Client: A glycine, with no side chain to offer, lies between a valine and a leucine in a strand of this site. The target is a Zn-ribbon domain-containing OB-fold protein from Nocardia, and the design is an 86-residue minibinder.

Target: MTDTTLLRPDAWQQDGPDRVRLLATRCGHCKHLIFPPAPSCPACWERDRLHIESLPKNGVLHSFTVVHTPGDGIAAPYAVGLIDYDGGVRICGRICGEAPLTAGMPMEAIPGSIREGEHALAGWMFRPVTNSLESS

Starting binder: GLDYKKMYEVVKEIEKKYKVYLSPIVFKNGDEIEIILRIEKDKKKTKKLSLKEKKEIVKIFKKRLGKKILVGFMNYDDEFLYVYVN

Computed backbone of the complex, before any changes:
């Protein structure tokens, strides 16, 4: 069993078997929300009134594209998106799954393998939210 | 729209100046253009860009390609993508 490195372990928590909770810094002075967590507010330079809070469960897919150039341990092609969260945070991340993508759709973060191989990396990926009105 | 030839020229200049390898990923939504620079790991060694250097690079892109573009960075290895909002 190979050890797997976690992408920015300060920026997310596994929240059940198939869910991720993303974490951000909230500036208590200017109320800016910063992702990934940071030791100072980039808008007002505050350092003493910062706290960590969870981003909303769902973000909104602003835009996406397909990357056709393989990365180190990352096979191409793969989709990446810009996901917007209430509070003004925009995250660029990998989108997994085969569902069709449309700007404006809700997106959720899930755990995933970012890079395979000798320097394996686990982190979060995004996927479209499925209709969750079904009974439990 | 985005002048892709000019964008790649700027990328090459930055790679030489900062001794890094960058792959631009272009996102469009209407007339909004955002360029996410993926920092490629060098086959031998990877130079990390400081926050100051990233800010310098963003200014270069905006000066050469237009102030309305948004520029951010993505690195899967040792720092998560920081997306500039506005």
């Amino acid at each position: 069993m190979t050890d797997t490195t976690l992408l920015r372990p300060d920026a997310w928590q596994q929240d059940g078997p198939d869910r991720v909770r993303l974490l951000a810094t909230r500036c208590g002075h200017c109320k800016h929300l910063i992702f990934p967590p940071a030791p100072s507010c980039p808008a007002c330079w505050e350092r003493d009134r910062l706290h960590i809070e969870s981003l909303p469960k769902n973000g909104v897919l602003h835009s996406f594209t397909v990357v056709h150039t393989p990365g180190d341990g990352i096979a191409a092609p793969y989709a990446v998106g810009l996901i917007d969260y209430d509070g003004g945070v925009r995250i660029c991340g990998r989108i997994c799954g085969e569902a069709p993508l449309t700007a404006g759709m809700p997106m959720e973060a899930i755990p995933g393998s970012i890079r395979e191989g000798e320097h394996a990396l686990a982190g979060w990926m995004f996927r479209p939210v499925t209709n969750s009105l079904e009974s439990s | 729209g985005l002048d892709y030839k000019k964008m790649y020229e700027v990328v090459k200049e930055i790679e030489k100046k900062y001794k890094v390898y960058l792959s631009p990923i272009v996102f469009k939504n209407g007339d909004e253009i955002e360029i996410i620079l993926r920092i490629e790991k060098d086959k031998k060694k990877t130079k990390k860009l400081s926050l100051k250097e990233k800010k310098e690079i963003v200014k270069i892109f905006k000066k050469r390609l237009g102030k309305k573009i948004l520029v951010g960075f993505m690195n899967y290895d040792d720092e998560f993508l920081y997306v500039y909002v506005n």

Consultant: The structures and binding outcomes are all computed, with no experiment behind them. Each variant is compared with the parent sequence, the best so far, and substitutions are always in the binder.

Client: Take F to K at position 27 with V to D at 83.

Consultant: F27, on the binder's first strand, lies against target S63, F64, T65, V80, G81, L82 and C92; V83 has no lasting contact. Binding is predicted to weaken greatly, and no reliable pose emerges. A charge probably suits this largely nonpolar patch poorly, though the substitutions aren't separated.

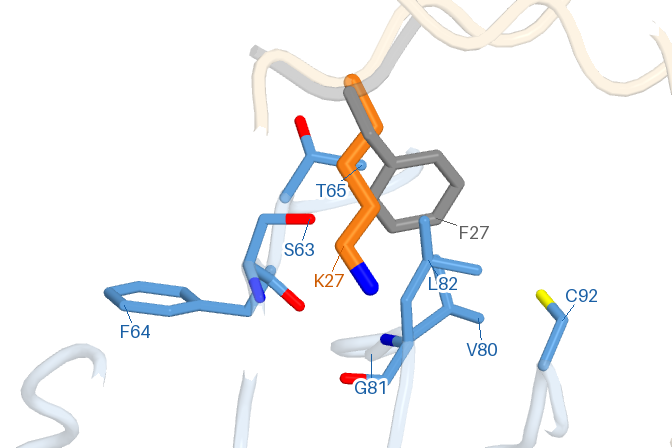
F to K at 27, overlaid on the earlier pose near target S63–T65 and V80–L82, with the old side chain gray, the new orange and the target blue. Each close-up shows one of several predicted models, with close polar atoms joined by dashes; some don't hold up in repeat predictions, and the text doesn't count them.

Client: And F to W at 27 with L to I at 81?

Consultant: F27 covers that patch, while binder L81 grazes target P36. This variant is predicted to bind far more weakly, with its placement uncertain. Tryptophan may be too bulky, but isoleucine could contribute.

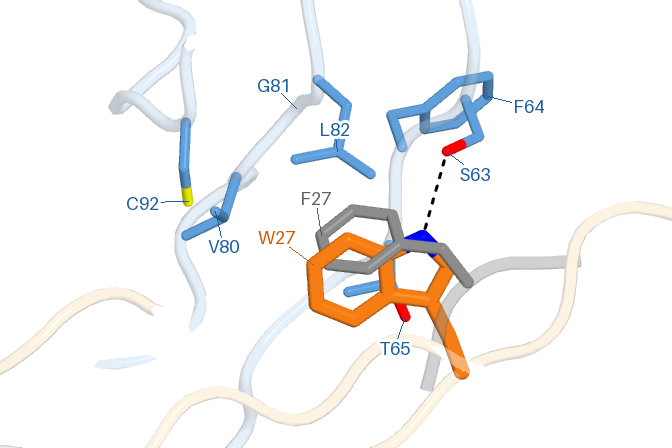
F to W at 27, with target S63–T65 and V80–L82.

Client: What about E to Q at 79?

Consultant: E79, in a binder loop, brushes target R8. Predicted binding is essentially unchanged, so the parent sequence stays. Glutamine brushes R8 too, and binder Y82 gains contact with target R90. The charge seems to matter little.

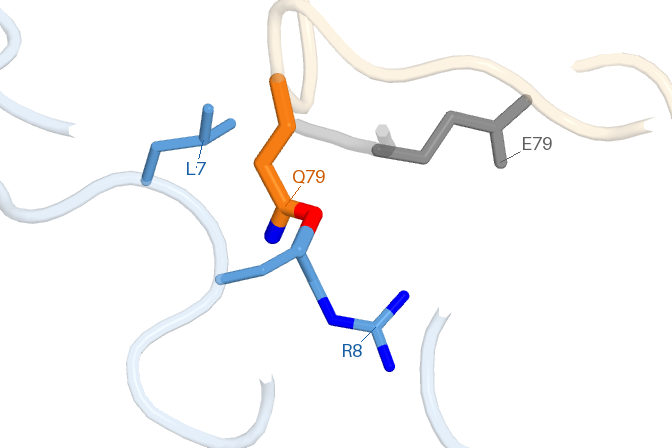
E to Q at 79, with target L7 and R8.

Client: F to M at 27 with L to W at 81?

Consultant: The old residues meet the strand patch and, lightly, target P36. Together the substitutions are predicted to weaken binding. Methionine keeps the patch except C92; tryptophan reaches target L7, C92, G93 and I114 and hydrogen-bonds to C92's backbone. Those gains may not compensate for losing a rigid, flat ring.

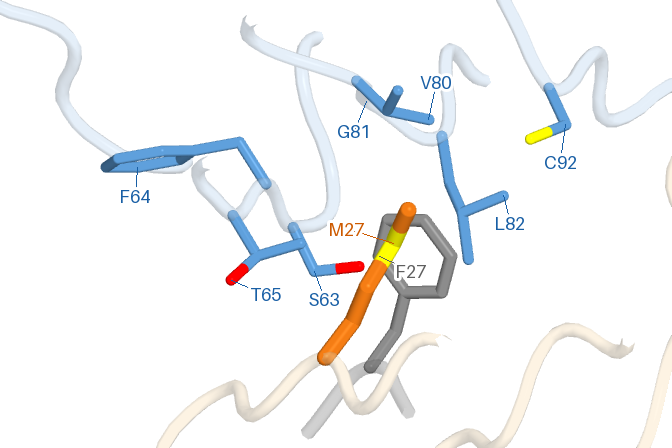
F to M at 27, with target S63–T65, V80–L82 and C92.

Client: Suppose we combine E to D at 32, F to L at 61, D to W at 77 and Y to E at 84.

Consultant: E32 hydrogen-bonds to target H62; the others have no stable contacts. The variant is predicted to bind more tightly and becomes the parent sequence. D32 only skims H62, and W77 skims target D72 and R115. Binder L81 gains target L7 and W124, and binder Y82 gains target L82, which binder I36 largely leaves. The loop may settle better, but no single substitution can be credited.

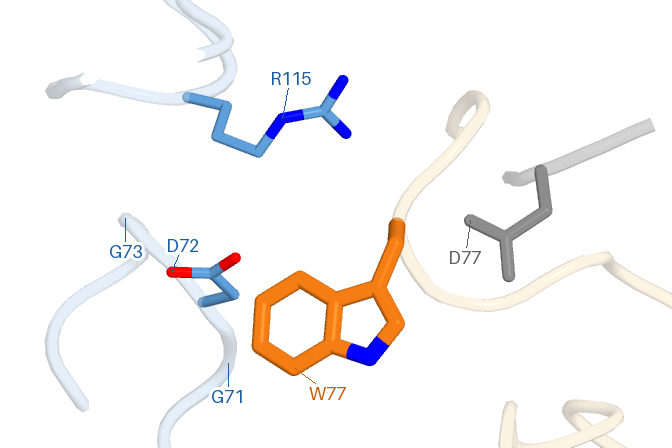
D to W at 77, with the old binder overlaid on the new pose, beside target D72 and R115.

Client: Then F to I at 27, W to N at 77, D to F at 78 and Y to L at 82?

Consultant: F27 sits on its patch, W77 skims target D72 and R115, D78 grazes target L7, and Y82 rests against target L82, R90, I91 and C92. Much weaker binding is predicted, without a dependable pose. Removing several aromatic side chains obscures the cause.

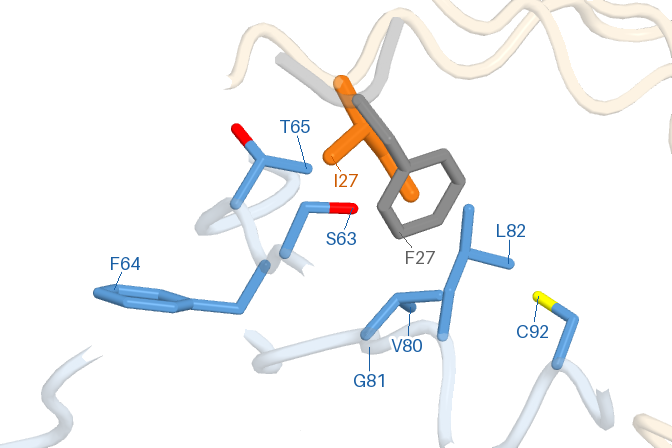
F to I at 27, with target S63–T65 and V80–L82.

Client: And F to I at 27 alone?

Consultant: The ring spans target S63–T65 and V80–L82. This substitution is predicted to weaken binding sharply, again leaving the pose unresolved. Being hydrophobic is apparently insufficient: branched isoleucine probably cannot lie over target G81 as a flat ring can.

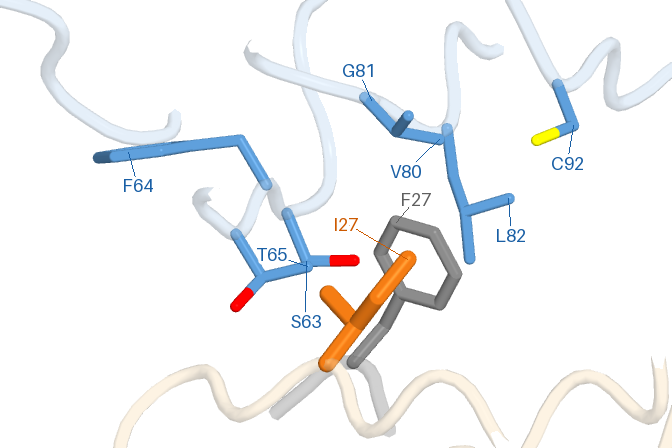
The lone substitution F to I at 27, with target S63–T65 and V80–L82.

Client: What of K to E at 12 with V to E at 83?

Consultant: Neither K12, in the first helix, nor V83, in a loop, has a steady target contact. The pair is predicted to strengthen binding and is carried forward. Neither glutamate engages the target, although binder E79 now meets target I114. The contacts don't explain the gain.

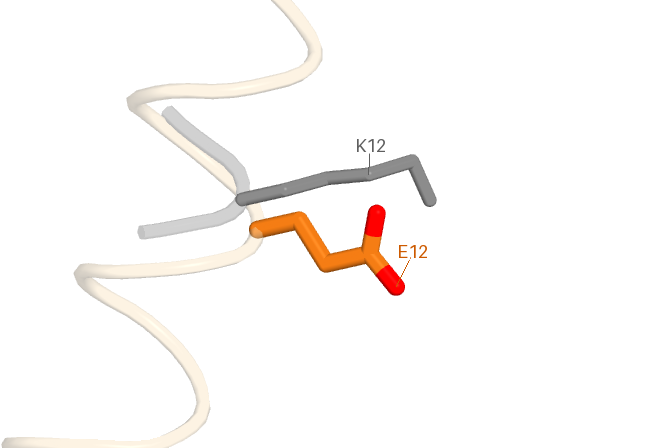
K to E at 12, with no target residue near enough to draw.

Client: Y to W at 82?

Consultant: Y82 lies against target L82, R90, I91 and C92. The variant is predicted to bind more weakly. Tryptophan loses I91 while keeping the rest, suggesting that the larger ring fits less snugly.

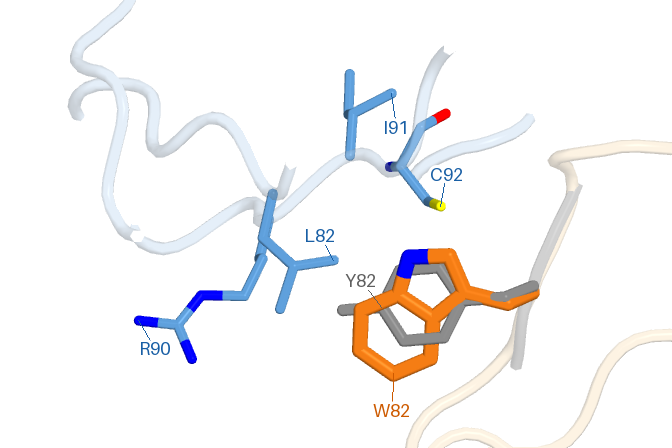
Y to W at 82, with target L82, R90, I91 and C92.

Client: How about E to D at 34?

Consultant: E34, on the second strand, touches target L82 and forms a salt bridge with target R90. Shortening it is predicted to weaken binding. Aspartate keeps both interactions, but binder L81 loses target L7 and binder Y82 loses target L82, while new contacts form with target C92 and L121. Perhaps the shorter reach shifts the binder to preserve the bridge.

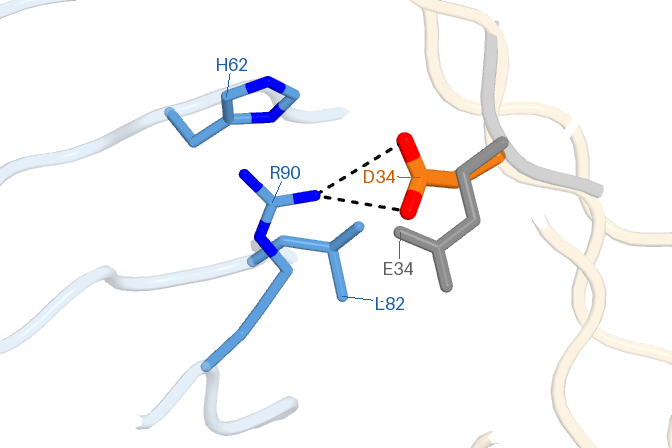
E to D at 34, with target H62, L82 and R90.

Client: And E to G at 79?

Consultant: In the present parent sequence, E79 rests on target I74 and I114. Tighter binding is predicted, so glycine is kept. It only brushes target I114 and L121, while binder F80 gains target I74 and loses G93. Binder N29 gains contact with target H62, and binder L81 leaves target R8. Removing an acid from nonpolar surroundings, or freeing the loop, may let F80 settle.

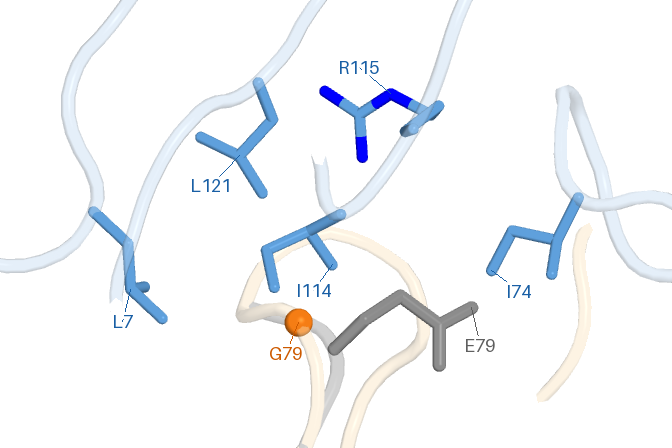
E to G at 79, with target I74, I114 and L121.

Client: Consider F to L at 27, K to L at 28, Y to L at 76 and D to I at 78.

Consultant: F27 occupies its patch, K28 grazes target S63, Y76 makes a backbone hydrogen bond with target R115, and D78 skims target L7 and L121. This variant is predicted to bind much more weakly. L27 misses target V80 and G81, L76 trades its hydrogen bond for contact with target G71, and binder K41 loses its salt bridge to target D72. Leucine plausibly underfills the patch, but the blame may be shared.

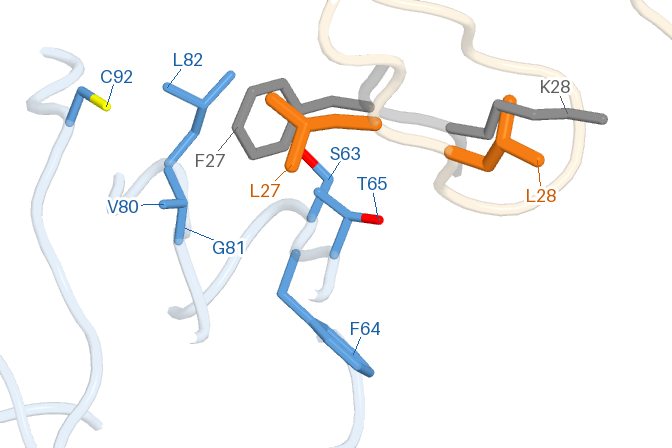
F to L at 27 and K to L at 28, with target S63–T65 and V80–L82.

Client: E to R at 34 with F to D at 80?

Consultant: E34 pairs with target R90, and F80 nestles among target I74, Y78, V80, C92, R94 and I114. The substitutions are predicted to weaken binding severely. R34 puts a positive charge beside R90, and D80 retains just a glancing contact with I74. Repulsion and lost nonpolar packing probably both contribute.

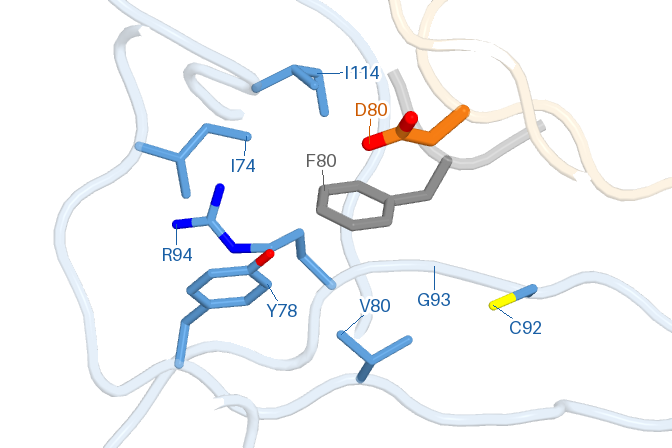
F to D at 80, with target I74, Y78, V80, C92, R94 and I114.

Client: What does F to L at 80 do?

Consultant: F80 fills that same hollow. With leucine, the binder is predicted to bind more weakly. It keeps target Y78, V80 and R94 but loses I74, C92 and I114, so it seems too small to span the space.

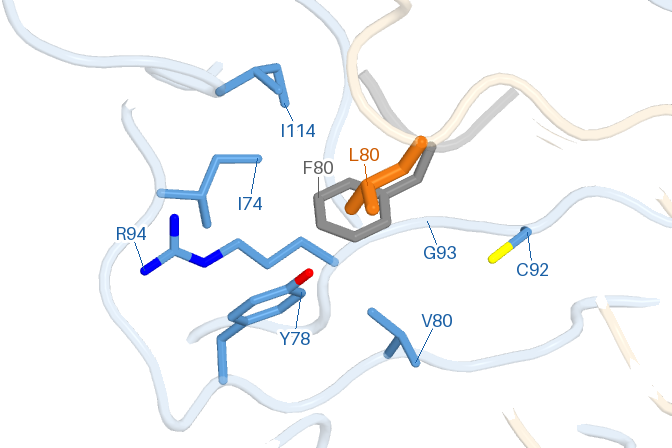
F to L at 80, with target I74, Y78, V80, C92, R94 and I114.

Client: F to G at 27?

Consultant: F27 covers target S63–T65 and V80–L82. Predicted binding becomes far weaker. Glycine merely grazes target F64, and new hydrogen bonds from the binder to target T65 and H62 apparently cannot replace the ring's packing.

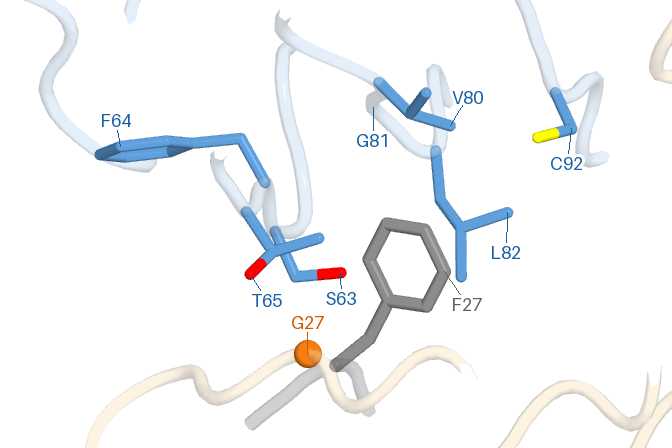
F to G at 27, with target S63–T65 and V80–L82.

Client: And F to L at 27, N to T at 29, I to E at 36 and E to R at 40?

Consultant: Beside F27's patch, N29 hydrogen-bonds to the backbone of target H62. I36 brushes target L82, and E40 has no consistent contact. The combination is predicted to bind far more weakly, and its pose is unreliable. Losing the ring is a likely cause, though not isolated here.

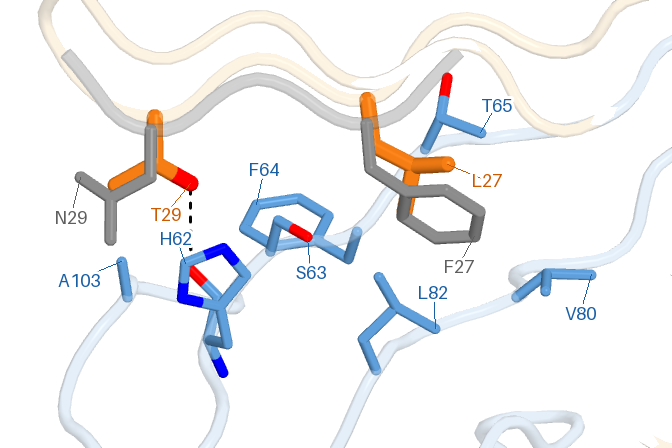
F to L at 27 and N to T at 29, with target H62–T65, V80 and L82.

Client: Which design is best overall?

Consultant: The parent sequence carrying K to E at 12, E to D at 32, F to L at 61, D to W at 77, E to G at 79, V to E at 83 and Y to E at 84. It is predicted to bind far more tightly than the start, with a confidently modelled interface.

Final binder: GLDYKKMYEVVEEIEKKYKVYLSPIVFKNGDDIEIILRIEKDKKKTKKLSLKEKKEIVKILKKRLGKKILVGFMNYWDGFLYEEVN

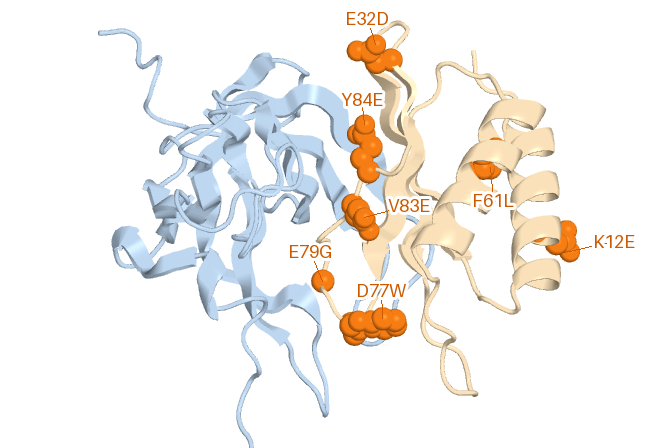
The final complex, with the target pale blue, the binder pale orange and side chains differing from the start as orange spheres.

Client: So what does this target want?

Consultant: The predictions favor well-fitted aromatic rings on the binder: phenylalanine at 27 over target G81, phenylalanine at 80 among target I74, Y78 and I114, and tyrosine at 82 against target L82 and R90–C92. They favor glutamate at 34, reaching target R90, and glycine at 79. Supporting contacts, never tested alone, join binder N29 to target H62, K41 to D72, Y76 to R115, and L81 to P36 and W124. They argue against replacing F27, shrinking F80, enlarging Y82, and shortening E34 or reversing its charge.